# Reading a minibinder interface on SsrA-binding protein

The target was SsrA-binding protein, which helps rescue stalled bacterial ribosomes.

Target sequence: MGKTPQQLKQPGAKTDAKAAAKRQADSAQSPRIDNRRAHHDYLIFDKVEAGIALLGSEVKSVRLGRVQLAGAFAIIRNGQVYLVGAHIEEYEKANQFNHDPTRTRPLLLHRREIRKLEQRMAKEQGSTIIPLEFHFKRGYVKVVLAVAKGKSKFDKRQALKERDAKRDMQRALHRR

Starting minibinder, 74 residues: DRERRRRLFRRMRRLKQRIVAAYQRFFTSTDPREKRRLSREVDRLLEALIRAMKQMKGFSNEERQRFLAAAFAQ

Structure prediction before any mutation:
């Protein structure tokens, strides 16, 4: 449902030593995974940093940079936020205990932050919530979310300017 | 085959577009009954979308990336 049973990490004496080793590896291979086309394809409005409930195999794949964010989006349901369409590759060494690469994943935000996202979406018609990046913070994966609206390429802007253009404006939201 | 992937692409894009539209209406609505109806509609559409995404069985990681990026754009 929402949270993983381990809350991503389990602190303790053994976990402290593991966390220290993990932090060292993260420094050597500490990727920030960008949604590279986001700024090209979208007007970006409000941003918020969220936690994400990941399985152990998923965290390992994120550490290796094996995440694809293009096309992913977030939705708000019943006061909860979920990331849809993000692809986290299977971690080779997890074998049969691997995760579903495209499973829907719960995101962790304060209610105040969720309200701000909702308010902006109500203001910006046709907007959606997209992930801009994954990064590590204190050993946990964080997701930067943004309210974003797809940039209308030439066709939509052209149609509006011309006034006598075809029916392209209606289909620009769907014809890609 | 090629036609199957094309149909899947169109279905996933339409589902995403419908989710966005229902979501926009949900956030602008002041009617609690309409909001509940829209919430249920988003749930059904999301479930259908997740099922459709599982039909990408056999895609390489690169194919999946390109497919999702294109289908969910806009």
């Amino acid at each position: 449902m929402g949270k993983t049973p381990q809350q991503l990490k389990q602190p303790g004496a053994k976990t402290d030593a593991k966390a220290a080793a993990k932090r060292q590896a993260d420094s050597a291979q500490s990727p920030r995974i960008d949604n590279r086309r986001a700024h090209h394809d979208y007007l970006i409005f409000d941003k918020v940093e969220a936690g994400i409930a990941l399985l152990g195999s998923e965290v390992k794949s994120v550490r290796l940079g094996r995440v694809q964010l293009a096309g992913a989006f977030a939705i708000i349901r019943n006061g909860q936020v979920y990331l849809v369409g993000a692809h986290i590759e299977e971690y080779e060494k997890a074998n049969q205990f691997n995760h579903d690469p495209t499973r829907t994943r719960p995101l962790l935000l304060h209610r105040r932050e969720i309200r701000k996202l909702e308010q902006r979406m109500a203001k910006e018609q046709g907007s959606t919530i997209i992930p801009l990046e994954f990064h590590f913070k204190r050993g946990y994966v964080k997701v930067v979310l943004a309210v974003a609206k797809g940039k209308s390429k030439f066709d939509k802007r052209q149609a509006l300017k011309e006034r006598d253009a075809k029916r392209d404006m209606q289909r620009a939201l769907h014809r890609r | 085959d090629r036609e199957r992937r094309r149909r899947l692409f169109r279905r996933m894009r339409r589902l995403k577009q419908r989710i966005v539209a229902a979501y926009q209406r949900f956030f602008t609505s002041t009617d609690p009954r309409e909001k509940r109806r829209l919430s249920r509609e988003v749930d059904r559409l999301l479930e259908a979308l997740i099922r459709a995404m599982k039909q990408m069985k056999g895609f390489s990681n690169e194919e999946r990336q390109r497919f999702l990026a294109a289908a969910f754009a806009q």

The binder began with three helices against the target. Helix 1 lay on a largely hydrophobic surface formed by target strand residues F73, I75 and I76 and helical residues M121 and A122. Helix 2 met target F73, R77 and V84, while helix 3 reached a more polar region around target Q68, H87 and E89.

All structures and outcomes here were computed, not measured, with each predicted complex judged at its interface. Each design was made from the best one so far, called the working design, and compared with it. Substitutions always name binder residues.

## 1. L46D

Binder L46, in helix 2, rested against target R77 and V84. Replacing it with aspartate was predicted to be very harmful, and no reliable pose emerged. Although an acid might seem a good partner for arginine, this position probably needed nonpolar contact with the valine and the arginine's carbon chain. Partly burying a carboxylate also costs it favorable interactions with water.

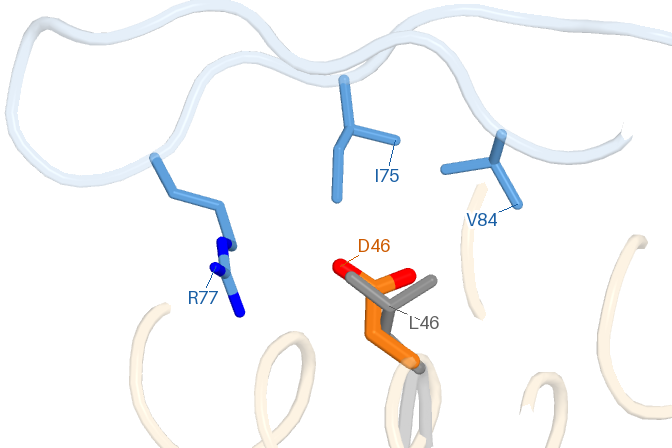
L46D laid onto the earlier pose, with the old side chain gray, the new one orange and target I75, R77 and V84 blue. Dashes in these pictures mark polar contacts in a single prediction; a bond that most other predictions lack is treated as absent in the text.

## 2. R64Y

In helix 3, binder R64 lay against target H87 and hydrogen-bonded to it. The tyrosine design was far inferior by the score and could not be placed with confidence. A rigid ring may have been unable to reproduce the reach and bonding geometry of arginine.

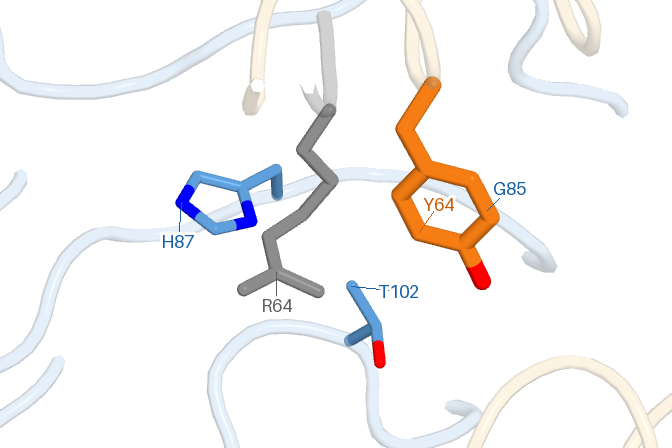
R64Y laid onto the earlier pose, near target G85, H87 and T102.

## 3. R13K and F27D

Both substitutions fell in helix 1, where R13 had no consistent target partner and F27 touched target I76, E118, M121 and A122. The pair was expected to hurt greatly, and the binding arrangement became uncertain. Exchanging a well-packed ring for an acid beside target E118 was a plausible cause, although neither change was tested alone.

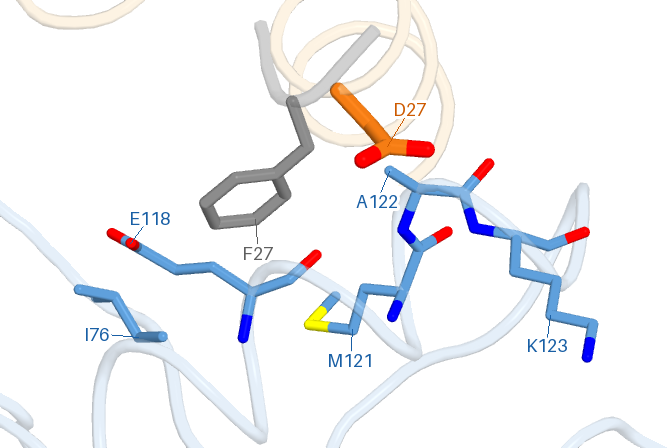
F27D laid onto the earlier pose, among target I76, E118, M121, A122 and K123.

## 4. Y23F and L46I

Binder Y23, in helix 1, sat against target I75, I76 and M121 and hydrogen-bonded to the I76 backbone. Binder L46 touched target R77 and V84. Together the substitutions were predicted to be strongly harmful, leaving no dependable pose. One removed a hydroxyl, and the other moved a side-chain branch closer to the helix backbone. Their effects could not be separated, but chemical similarity was evidently no guarantee of tolerance.

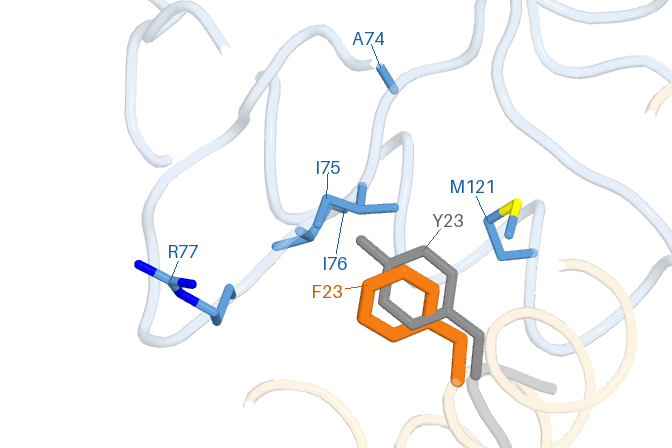
Y23F with target A74, I75, I76, R77 and M121.

## 5. K16V

Binder K16, in helix 1, leaned on target F73. Valine here was inferior by the score. It made no lasting target contact, and the binder shifted. Binder L68 gained target G71 and binder F72 moved from G71 to target T128, while binder F27 and R64 lost their packing against target A122 and H87, respectively. Valine was probably too short to replace the long carbon chain of lysine against the aromatic ring.

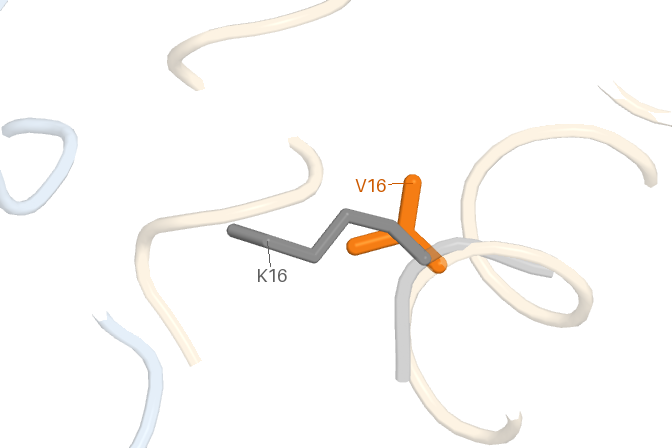
K16V with the old binder laid onto the new pose and no target residue close enough to draw.

## 6. D43W and Q65Y

Binder D43, in helix 2, formed a salt bridge with target R77, and binder Q65, in helix 3, touched target Q68. Installing the two aromatic residues was expected to hurt. The model offered no trustworthy pose. Tryptophan could not preserve the salt bridge, which may have mattered, but added bulk at either position could also have contributed.

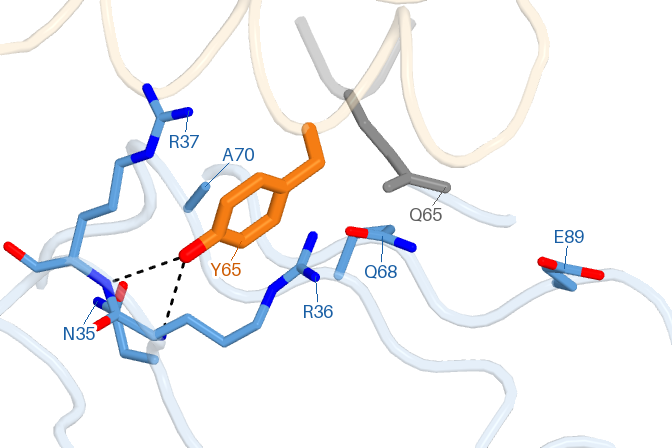
Q65Y with target N35, R36, R37, Q68, A70 and E89.

## 7. R13E and Q65H

This design reversed the charge of binder R13, which lacked a steady partner, and put histidine at binder Q65, beside target Q68. It was far inferior by the score, and its placement was unresolved. The known contacts did not explain so large a loss or show which substitution caused it.

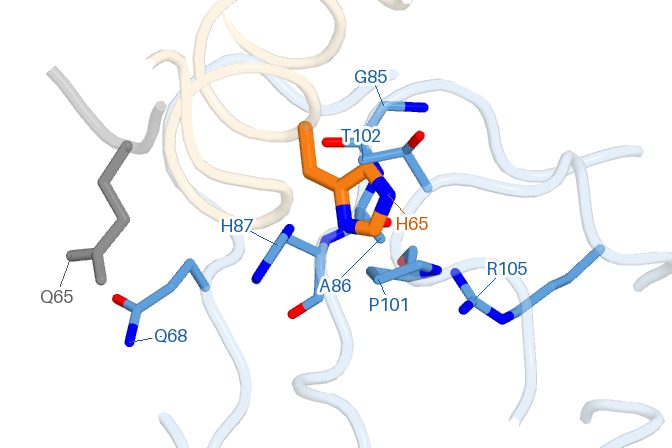
Q65H laid onto the earlier pose, with target Q68, G85, A86, H87, P101, T102 and R105.

## 8. L46I and L68W

Binder L46 contacted target R77 and V84, whereas L68, in helix 3, only grazed target A70, G71 and G85. The combination was predicted to be harmful. The binder adopted a different pose, with I46 against target F73 and I75, and W68 touching target F73 and hydrogen-bonding to target T128. These new contacts apparently did not compensate for leaving the earlier arrangement.

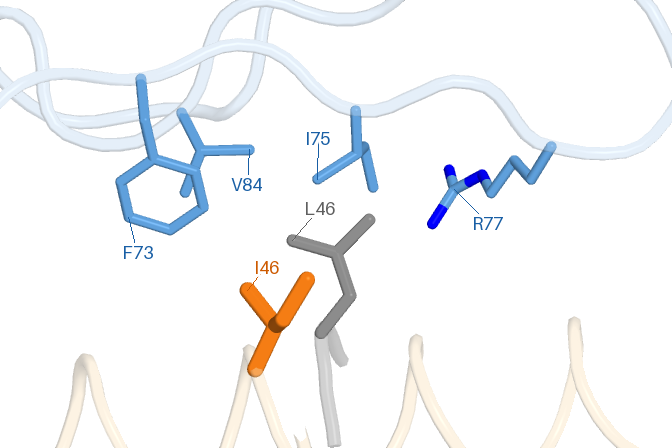
L46I with target F73, I75, R77 and V84.

## 9. A69N

Binder A69, in helix 3, sat against target A70. Asparagine in its place was expected to hurt, so the starting sequence remained the working design. N69 kept the same contact and added none, suggesting that it brought a polar group to the interface without finding it a partner.

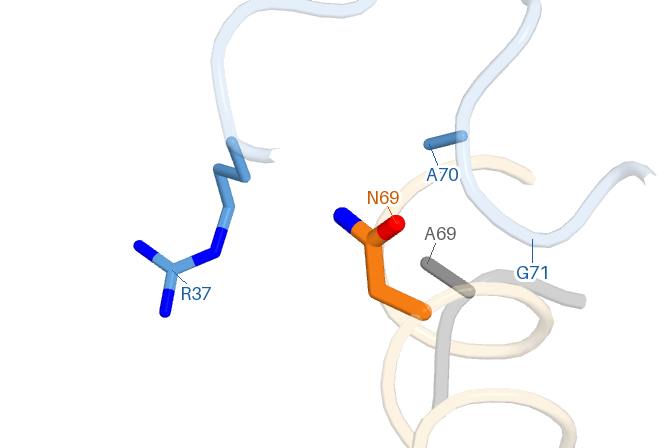
A69N with target R37, A70 and G71.

## 10. A73E

Binder A73, in the loop after helix 3, made only glancing contact with target Y42. The glutamate design was far superior by the score. E73 formed a salt bridge with target R37. Elsewhere, binder Q24 gained a hydrogen bond to the backbone of target S127, and binder Q65 gained packing and a hydrogen bond with target H87. A complementary charge at this little-used position probably helped settle the wider interface. A73E was carried forward.

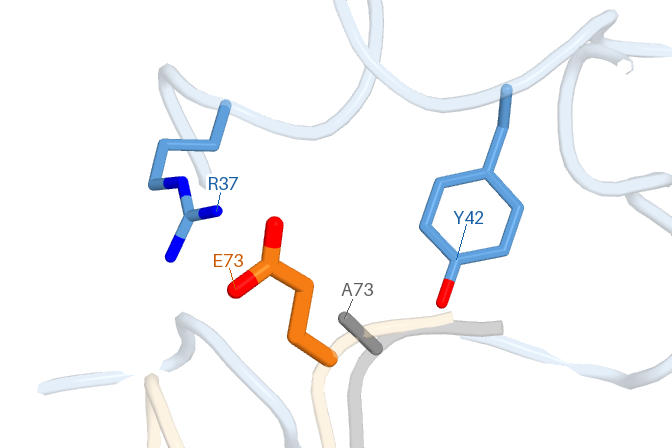
A73E with target R37 and Y42.

## 11. A69Q

In the new working design, glutamine replaced binder A69, the neighbor of target A70. This was predicted to be very harmful, and no convincing pose was found. As with asparagine, a neutral amide may have offered too little in return for its size and polarity, though no reliable contacts were available to confirm this.

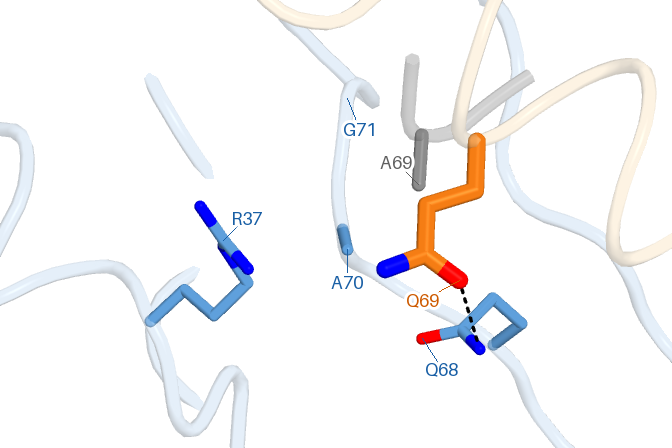
A69Q with target R37, Q68, A70 and G71.

## 12. Y23F

Binder Y23 touched target I75, I76 and M121 and hydrogen-bonded to the I76 backbone. Phenylalanine, introduced alone this time, was expected to help. F23 gave up the hydrogen bond but kept the packing and added target I129, suggesting that the ring's fit mattered more than the hydroxyl. Design 4 had included L46I and lacked A73E, so either difference could have accounted for the contrast. Y23F joined the working design.

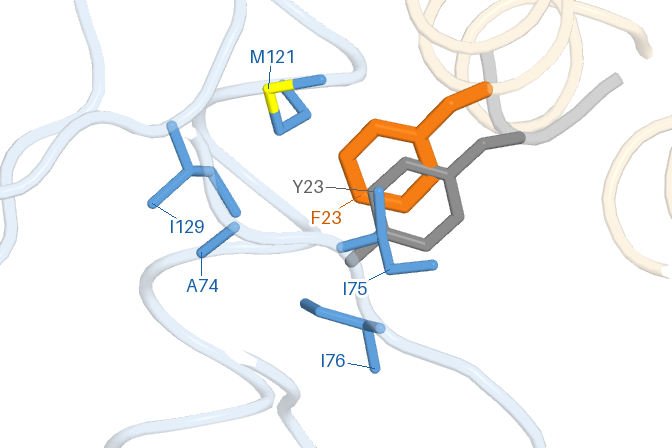
Y23F with target A74, I75, I76, M121 and I129.

## 13. R5V

Binder R5, early in helix 1, had no persistent contact with the target. Valine there was far inferior by the score, and the pose became unreliable. Interface contacts did not explain this. Valine's weaker preference for helices, or the lost charge, may have affected the binder itself.

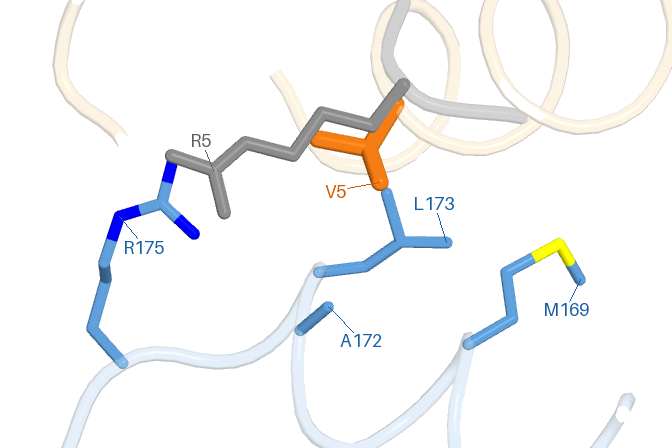
R5V laid onto the earlier pose, with target M169, A172, L173 and R175.

## 14. F23H and Q65K

Binder F23 lay among target I75, I76, M121 and I129. Binder Q65 touched target Q68 and H87 and hydrogen-bonded to target H87 and E89. The double substitution was predicted to be helpful, and both changes were kept.

H23 lost the I129 contact but retained the other packing and restored the hydrogen bond to the target I76 backbone. K65 lay along target Q68, H87 and E89, forming a salt bridge with E89. Binder V20 gained target T128, binder Q24 lost packing with target G126 and S127, and binder E62 came near the like-charged target E89. Histidine offered a flat ring capable of hydrogen bonding, and lysine a complementary charge. Either or both could have produced the gain.

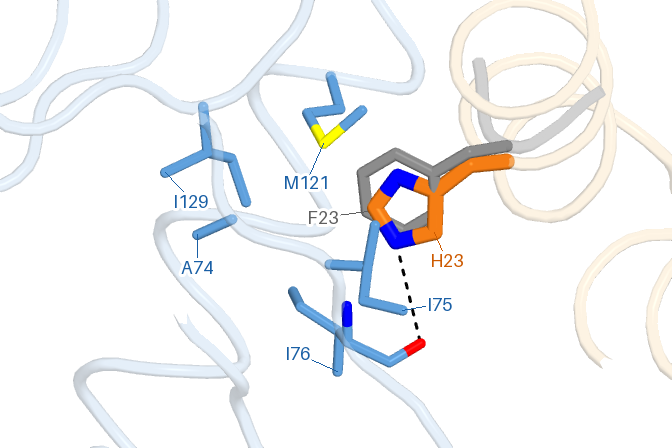
F23H with target A74, I75, I76, M121 and I129.

## 15. A69E

Binder A69 still touched target A70, and its backbone now hydrogen-bonded to target R37. Glutamate was predicted to be harmless but offered no clear advantage, so alanine stayed. E69 contacted target R37 and A70, with a salt bridge to R37 and a hydrogen bond to target Q68, while binder Q24 regained packing on target S127. Charge pairing may have repaid a cost that the neutral amides could not, although those were tried in earlier working designs.

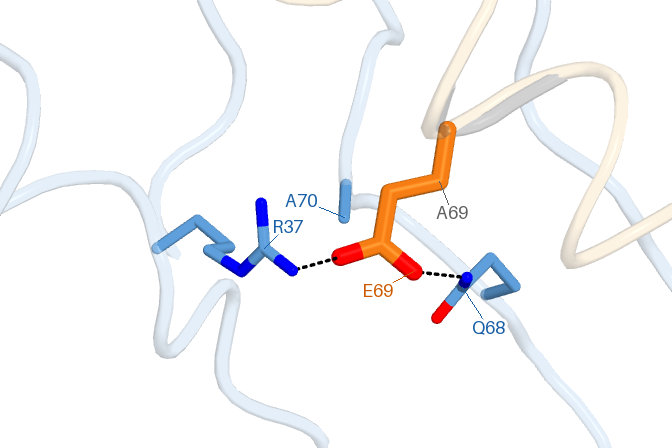
A69E with the old binder laid onto the new pose, near target R37, Q68 and A70.

## 16. Q74P

Q74, the binder's C-terminal residue, rested on target Y42 and G150. Proline left the design about level by the score and was not retained. P74 kept those contacts, added target D41 and made a backbone hydrogen bond to target S152. Binder L68 also gained target G85, but binder E73 approached the acidic target D41. That repulsion may have offset the added contacts.

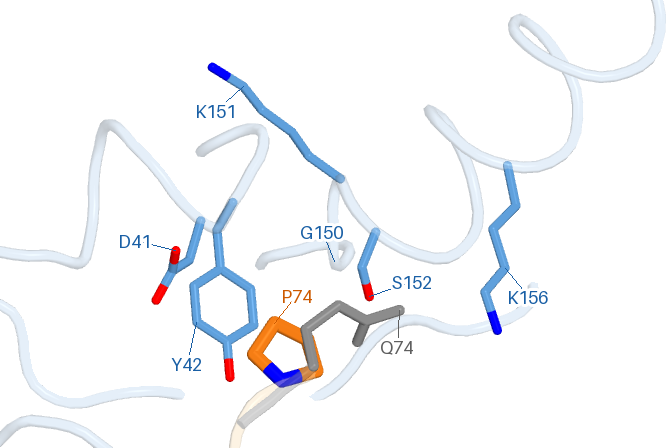
Q74P with target D41, Y42, G150, K151, S152 and K156.

## 17. Q24V

Binder Q24, in helix 1, hydrogen-bonded to the backbone of target M121 and E124. Valine was expected neither to help nor to hurt, and glutamine was kept. V24 instead nestled against target M121 and S127, suggesting that close packing could roughly replace the polar contacts here.

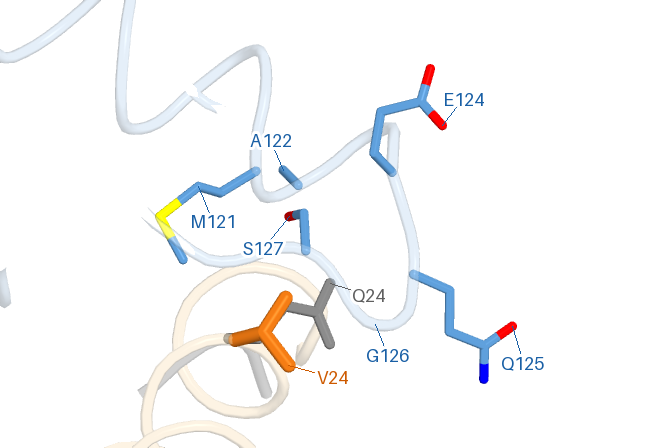
Q24V with target M121, A122, E124, Q125, G126 and S127.

## The resulting binder

Design 14 was the best overall, differing from the start by Y23H, Q65K and A73E. It was far superior to the starting design by the score, and its interface was predicted with confidence.

Final sequence: DRERRRRLFRRMRRLKQRIVAAHQRFFTSTDPREKRRLSREVDRLLEALIRAMKQMKGFSNEERKRFLAAAFEQ

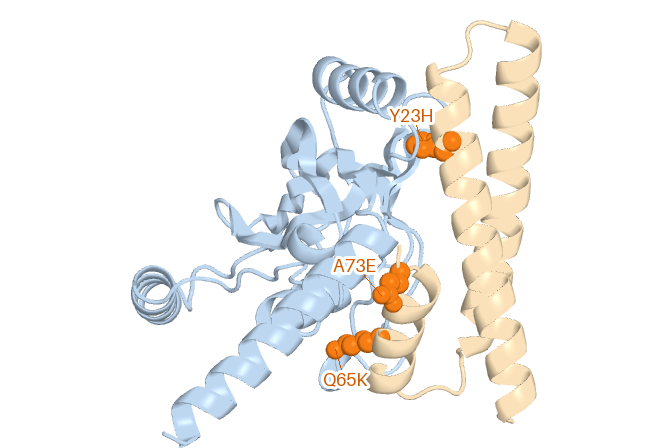
The whole final complex, with the target pale blue, the binder pale orange and the side chains changed by Y23H, Q65K and A73E as orange spheres.

## What the predictions favored

The predictions favored a largely hydrophobic center. Binder K16, L49 and F72 gathered around target F73, binder L46 covered target I75 and V84, and binder F27 met target I76, E118 and A122. Single substitutions supported a long side chain at position 16 and a nonpolar one at 46. Position 23 was well served by a ring against target I75, I76 and M121, with or without a hydrogen bond, while position 24 accepted either glutamine or valine.

Around that center, the preferred design matched polar partners: binder D43 with target R77, binder R64 with target H87, and binder K65 with target E89, although the lysine was introduced only together with H23. Glutamate at binder position 73 gave the largest predicted gain. It paired with target R37 when introduced, but that bridge was not among the final model's steady contacts.

The predictions argued against acids on the hydrophobic face, tyrosine at binder position 64, and valine at 16 or even at the noncontacting position 5. At position 69 they favored alanine, or a glutamate able to pair with target R37, over a neutral amide.